# Editing a nanobody against a Bragavirus tail fiber protein

Target, Bragavirus tail fiber protein (possibly a single domain): MKLTEERKTKLNALIRTLLHNGKNEIVFKKKDNSVRVIRCTLDYDIIPTEYHPKQDDSKLLTEKETKTPSYIRVFDTEINAWRSIITENIISVNSMLYEEILRLV

Starting nanobody, numbered sequentially along the chain: QVQLVESGGGLVQAGGSLRLSCVVSGSISSSTNFGWYRQAPGKQRELVAAIMNGRIPMYVDSVKGRFTISKDNAKKTVYLQMNSLKPEDTADYFCNLRDFRVLLGDVWGQGTQVTVSS

All structures and binding effects here came from computation, not measurement.

## CDR contacts with the target's loops

The first mutant was Arg55Leu + Arg98Ala. In CDR2, Arg55 hydrogen-bonded to target Asn21; in CDR3, Arg98 bonded to the backbone of target Ser95 and formed a salt bridge with target Glu100. Relative to the starting design, the mutant was predicted to bind far worse. No reliable pose emerged, perhaps because neither new side chain could form those polar links.

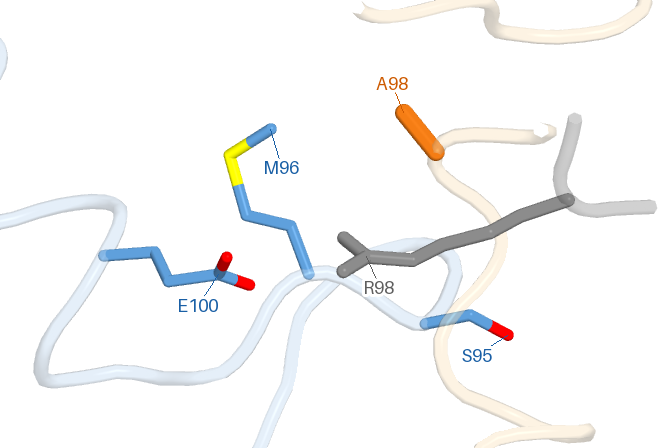
Arg98Ala overlaid on the starting pose near target Ser95, Met96 and Glu100, with the old side chain gray, the new one orange and target residues blue. Throughout, dashed lines are the polar contacts of just the one model drawn; the text follows the consensus of the predictions, so the two can differ.

Ser31Arg + Tyr59Glu changed a CDR1 serine with no lasting contact and a CDR2 tyrosine that grazed target Leu104. The pair tended to improve predicted binding and became the working design. Arg31 hydrogen-bonded to target Asn24 and the backbone of target Asn21 and Lys23, while Glu59 still only grazed Leu104. Arginine's reach toward backbone carbonyls was a plausible cause, though neither edit was tested alone.

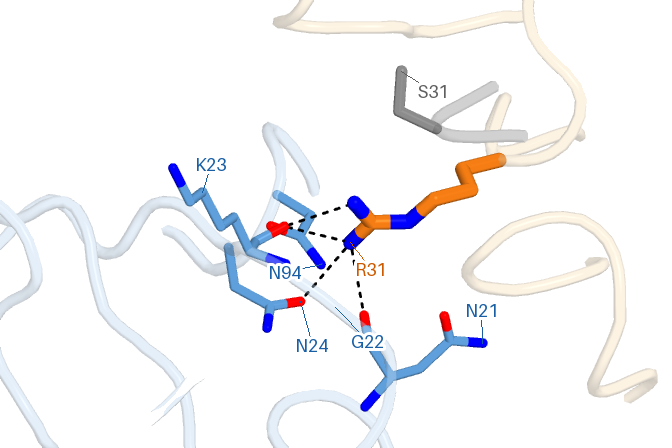
Ser31Arg beside target Asn21, Gly22, Lys23 and Asn24.

Asn33Tyr + Met58Tyr replaced a CDR1 hydrogen bond to the backbone of target Asn94 and CDR2 packing against target Leu14 and Leu104. The edits appeared highly detrimental to predicted binding. The mutant had no dependable pose; one or both rigid rings may have crowded the interface.

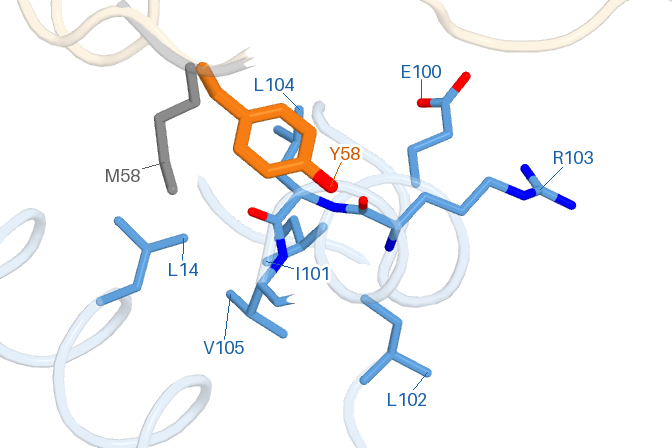
Met58Tyr overlaid on the earlier pose near target Leu14 and Leu104.

Next came Asn53Ala + Phe100Asp. CDR2's Asn53 hydrogen-bonded to target Asn94 and the backbone of target Leu18, and CDR3's Phe100 lay against target Asn24, Glu25 and Asn94. With these edits in place, the binder was predicted to underperform the working design badly. Both new residues merely brushed the target. Alanine offered no side-chain hydrogen bonds, and aspartate likely suited the acidic Glu25 patch poorly.

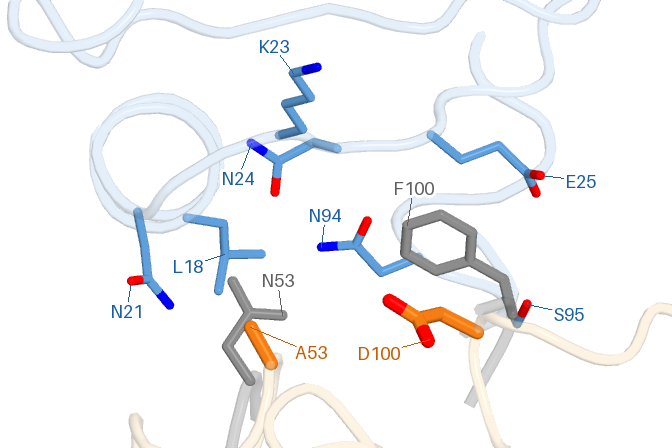
Asn53Ala and Phe100Asp among target Leu18, Asn21, Asn24, Glu25 and Asn94.

## CDR2 and the neighboring CDR1 and CDR3 contacts

Arg55Lys + Glu59Gln altered residues that rested on target Asn21 and skimmed target Leu104, respectively. Relative to the working design, this mutant was expected to bind far worse. Both contacts persisted, although binder Met52 lost touch with target Ile101. So little change did not explain so large a drop.

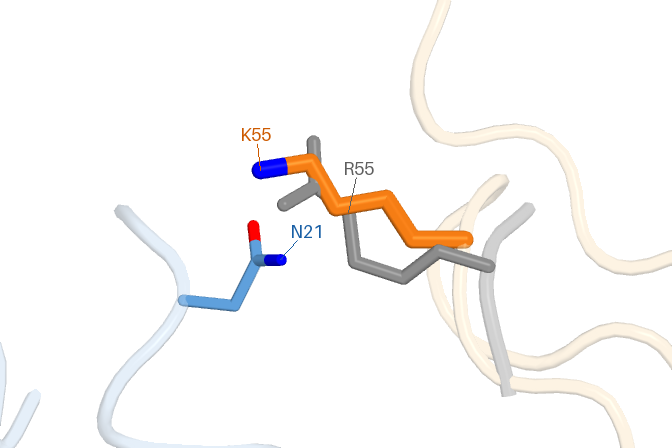
Arg55Lys next to target Asn21.

In Ala50Glu + Ile56Met, both in CDR2, the original alanine packed against target Leu104 and the isoleucine lightly touched target Thr17 and Leu18. This pair tended to worsen predicted binding. Met56 settled against target Leu14, Thr17 and Leu18, but Glu50 sat on target Met96, close to target Glu100. Charge repulsion may have outweighed the added packing, and binder Phe100 also left target Asn24 and Glu25.

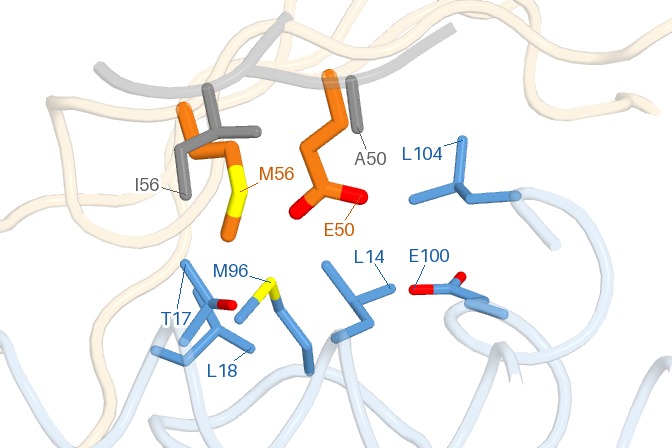
Ala50Glu and Ile56Met near target Leu14, Thr17, Leu18, Met96 and Glu100.

Arg31Asn + Phe100Trp changed the arginine bonded to target Asn21, Lys23 and Asn24, and the ring lying on target Asn24, Glu25 and Asn94. The combination appeared detrimental to modelled binding. Asn31 made no stable contact, while Trp100 kept Glu25 and Asn94. Asparagine was probably too short to reach the loop.

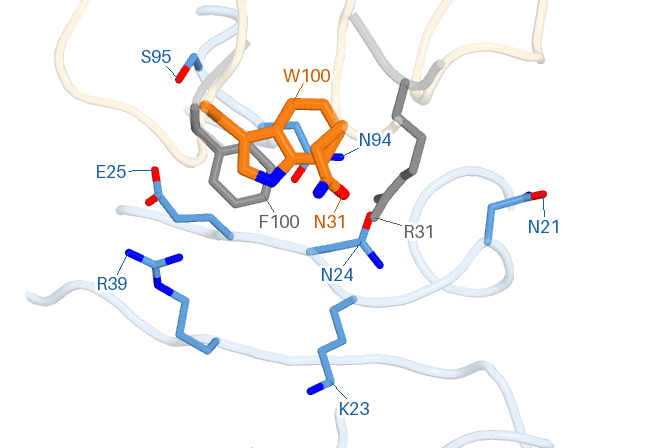
Arg31Asn and Phe100Trp near target Asn21, Lys23, Asn24, Glu25 and Asn94.

Ala50Asp + Arg55Tyr replaced side chains resting on target Leu104 and Asn21, respectively. With both in place, the binder was expected to fall far short of the working design. No trustworthy pose was found. As with Glu50, an acid may have been unwelcome on this hydrophobic patch, though Tyr55 could have contributed.

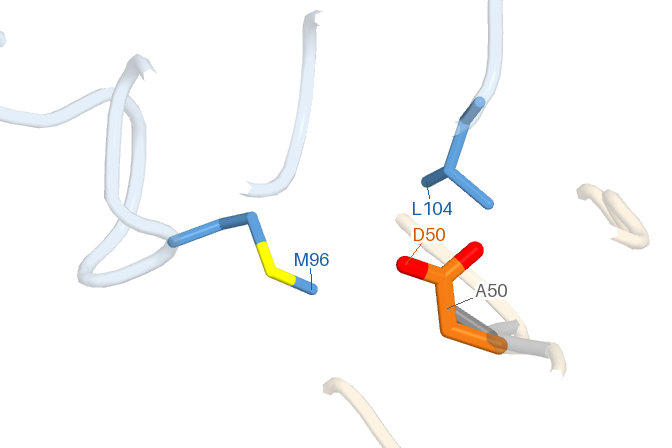
Ala50Asp overlaid on the earlier pose near target Met96 and Leu104.

Arg31Asn + Phe100Leu revisited Arg31's bonds to the target Asn21 loop and Phe100's packing around target Glu25. Relative to the working design, it was predicted to bind far worse. Asn31 again lacked a partner, and Leu100 touched target Glu25 and Asn94. Only position 100 differed from Arg31Asn + Phe100Trp, so the steeper loss suggested that a broad ring suited this surface better than leucine.

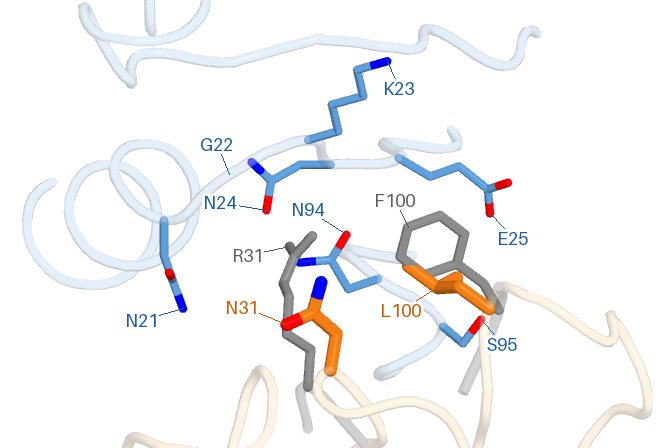
Arg31Asn and Phe100Leu near target Asn21, Asn24, Glu25 and Asn94.

Arg55Gly + Phe100Thr shrank the residues covering target Asn21 and the target Asn24, Glu25 and Asn94 patch. The pair tended to worsen predicted binding sharply. The pose was uncertain, plausibly because so much contact surface had been removed.

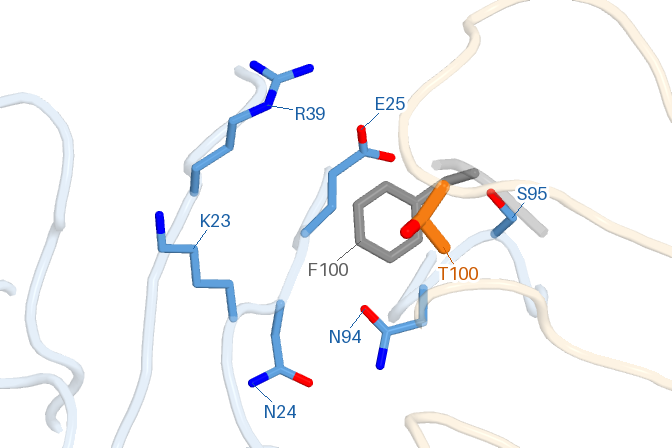
Phe100Thr near target Asn24, Glu25 and Asn94.

## The region around target Met96

Arg55Lys + Arg98Thr changed the contact with target Asn21 and the arginine that lay on target Ser95 and paired with target Glu100. The edits appeared strongly detrimental to predicted binding. Lys55 hydrogen-bonded to Asn21, but Thr98 only brushed target Asn94 and Ser95. The missing salt bridge might have mattered, yet Lys55 had already featured in a large drop with Arg98 intact.

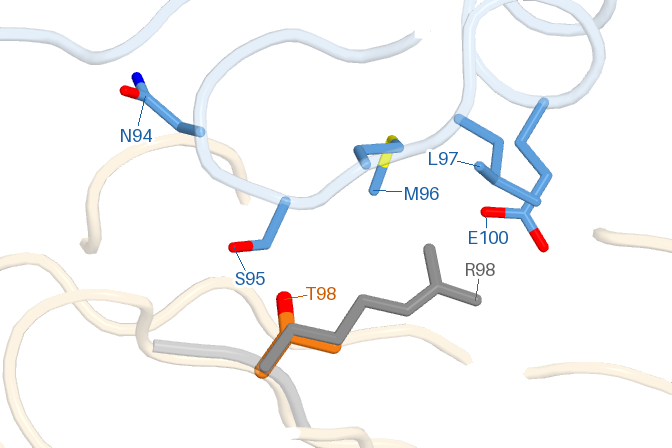
Arg98Thr near target Asn94, Ser95, Met96 and Glu100.

Arg55Met + Arg98Pro replaced the same arginines, at target Asn21 and at target Ser95 and Glu100. With these in place, the binder roughly matched the working design in predicted binding, and was not carried forward. Met55 stayed on Asn21, Pro98 packed against target Met96, and binder Met52 and Ile56 gained target Leu14 and Leu18, respectively. Hydrophobic packing may have compensated for losing both the salt bridge and binder Phe100's contacts.

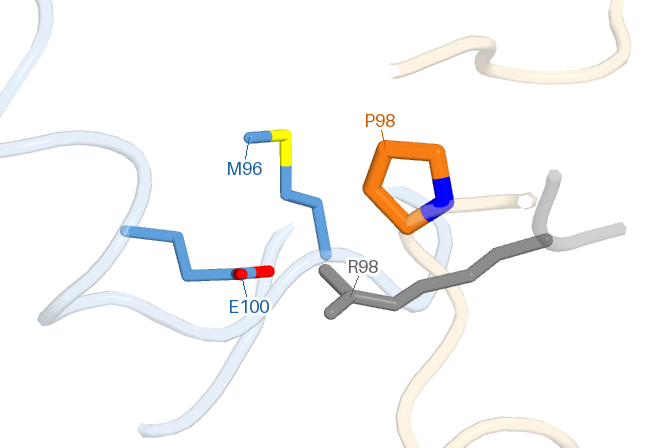
Arg98Pro near target Met96 and Glu100.

Met52Leu + Leu104Arg changed a CDR2 methionine nestled among target Leu18, Met96, Ile101 and Leu104, and the binder's own Leu104, a CDR3 residue with no regular contact. Relative to the working design, the mutant was predicted to bind better, and took its place. Leu52 traded target Ile101 for Leu14, and binder Asn33 and Arg98 gained packing on target Met96. Arg104 made no lasting contact. Branched leucine may have fitted the hydrophobic patch more snugly, though an indirect effect of Arg104 remained possible.

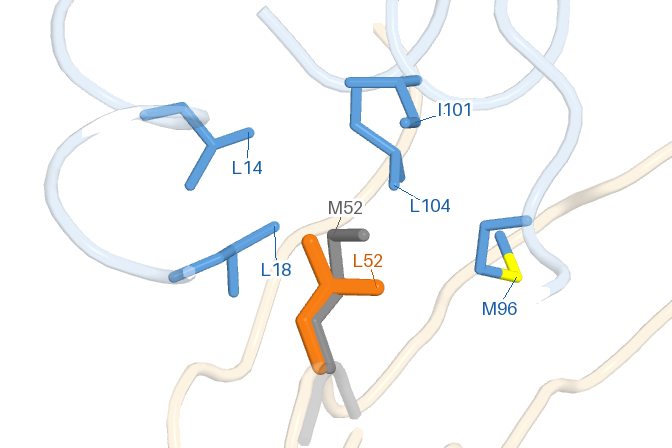
Met52Leu among target Leu14, Leu18, Met96, Ile101 and Leu104.

Arg55Thr + Arg98Asp removed a now faint contact with target Asn21 and the arginine engaging target Ser95, Met96 and Glu100. The pair tended to worsen predicted binding greatly. The binder adopted a different pose, with Thr55 unengaged and Asp98 meeting target Arg16 and His20. Repulsion from Glu100 could have disfavored the original arrangement.

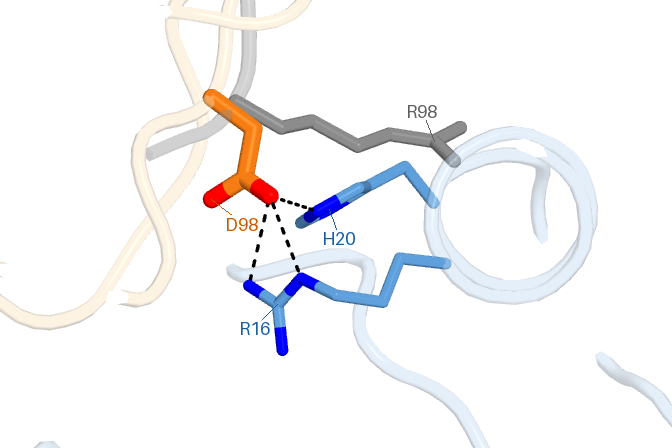
Arg98Asp in the mutant's pose, near target Arg16 and His20.

## Around target Asn94 and Asn21

Asn33Asp + Phe100Leu altered the asparagine touching target Met96 and the backbone of target Asn94, and the ring over target Asn24, Glu25 and Asn94. The edits appeared very detrimental to predicted binding. The pose shifted, both new residues made only glancing contact, and binder Asn53 lost its hydrogen bonds. Aspartate cannot donate to a backbone carbonyl, which may have compounded the loss of the ring.

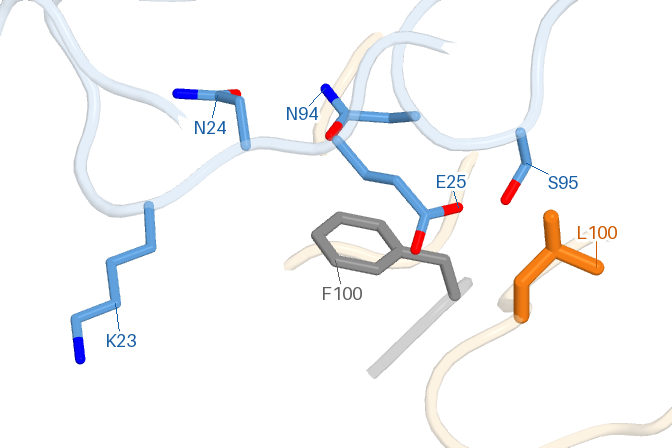
Phe100Leu near target Asn24, Glu25, Asn94 and Ser95.

Arg31Tyr + Asn53Thr replaced Arg31's hold on target Asn21 and Gly22, and Asn53's hydrogen bonds to target Leu18 and Asn94. With this pair in place, the binder was predicted to trail the working design by a wide margin. Tyr31 grazed target Lys23, and Thr53 touched Asn94 without bonding. Neither seemed shaped to reproduce the old hydrogen bonds.

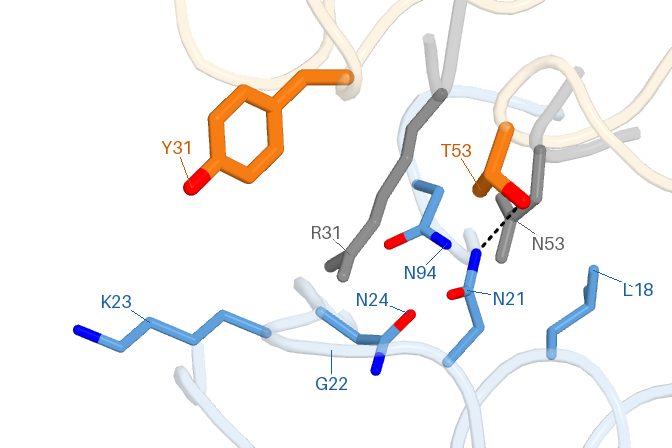
Arg31Tyr and Asn53Thr near target Leu18, Asn21, Lys23 and Asn94.

Asn53Ile + Arg98Ile changed the link between target Leu18 and Asn94, and the arginine spanning target Ser95, Met96 and Glu100. Relative to the working design, the mutant was expected to bind far worse. In a shifted pose, Ile53 packed against target Leu18 and Asn21, Ile98 met Met96 and Glu100, and the binder's framework Tyr37 lost its hydrogen bond to Glu100. Here, packing apparently could not replace the polar contacts.

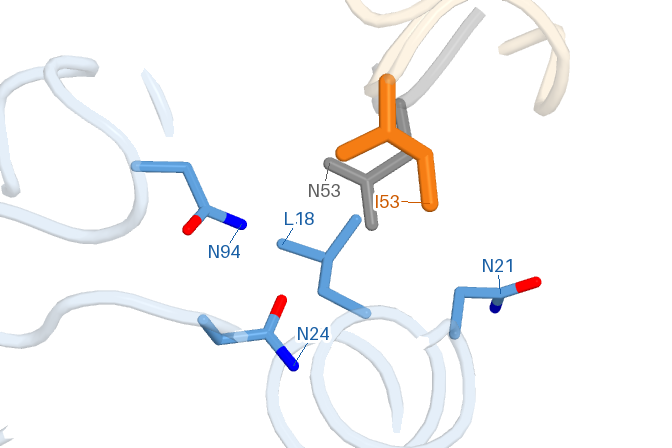
Asn53Ile among target Leu18, Asn21, Asn24 and Asn94.

Arg31Tyr + Asn53Ser again changed the residues contacting target Asn21 and Gly22, and target Leu18 and Asn94. The pair tended to worsen predicted binding. Tyr31 lay on Asn21, and Ser53 kept the Asn94 hydrogen bond but lost Leu18. That retained bond may explain why serine cost less than threonine in an otherwise identical mutant.

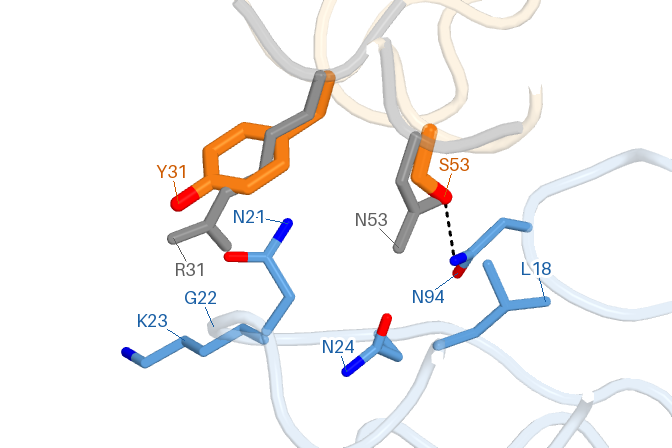
Arg31Tyr and Asn53Ser near target Leu18, Asn21, Gly22 and Asn94.

In Met58Arg + Phe100Trp, the old methionine touched target Leu14 and Leu104, and the phenylalanine covered target Asn24, Glu25 and Asn94. The edits appeared beneficial to predicted binding and were kept. Arg58 retained only Leu104, while Trp100 held the old patch, reached target Arg39 and hydrogen-bonded to Asn94. The larger ring and its NH donor offered a likely reason, suggesting that Trp100's earlier setback stemmed from Arg31Asn, though neither edit here was isolated.

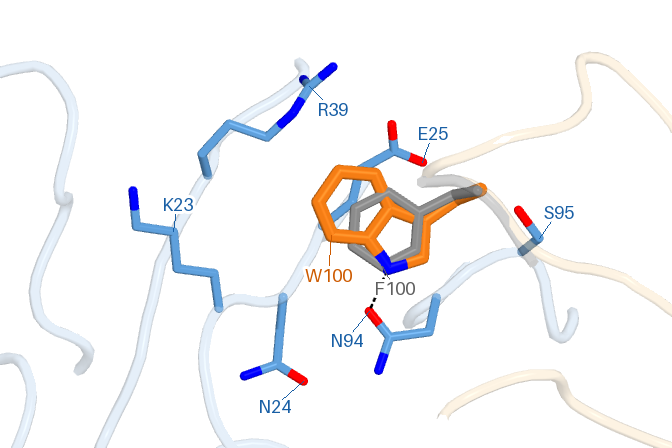
Phe100Trp near target Asn24, Glu25, Arg39 and Asn94.

## What the target wants from a binder

The best design carried Ser31Arg + Met52Leu + Met58Arg + Tyr59Glu + Phe100Trp + Leu104Arg. It had a confidently modelled interface and was predicted to bind far better than the start.

Its sequence: QVQLVESGGGLVQAGGSLRLSCVVSGSISSRTNFGWYRQAPGKQRELVAAILNGRIPREVDSVKGRFTISKDNAKKTVYLQMNSLKPEDTADYFCNLRDWRVLRGDVWGQGTQVTVSS

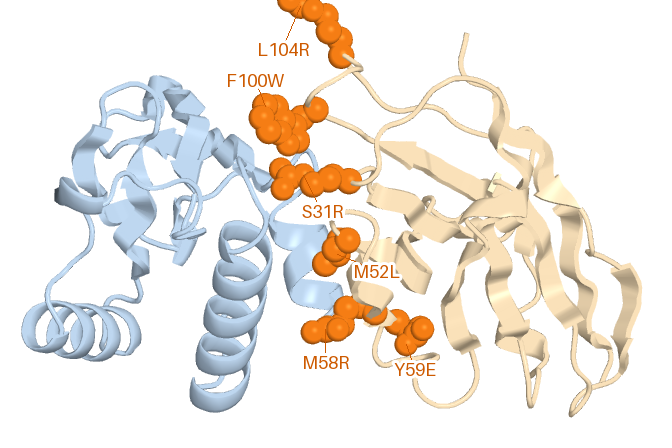
The final complex, with the target pale blue, the binder pale orange and side chains that differ from the start as orange spheres.

The predictions favored a hydrophobic center ringed by hydrogen bonds. Binder Leu52 filled the patch of target Leu14, Leu18, Met96 and Leu104, with small, uncharged Ala50 nearby. Around it, they favored a long donor, Arg31, for the target Asn21 loop; Asn33 and Asn53 for target Asn94 and the Leu18 backbone; and a large aromatic, Trp100, over target Asn24, Glu25 and Asn94. Binder Arg98 and Tyr37 engaged target Glu100, while framework Glu46 formed a salt bridge with target Arg103.

The predictions disfavored mutants with acids at binder positions 33, 50, 98 or 100, non-aromatic residues at 100, or replacements for Arg31 or Asn53. Arg55 and Arg98 were safest retained, although Met55 with Pro98 held level. Because every edit came in a pair, these preferences for individual positions remained inferences.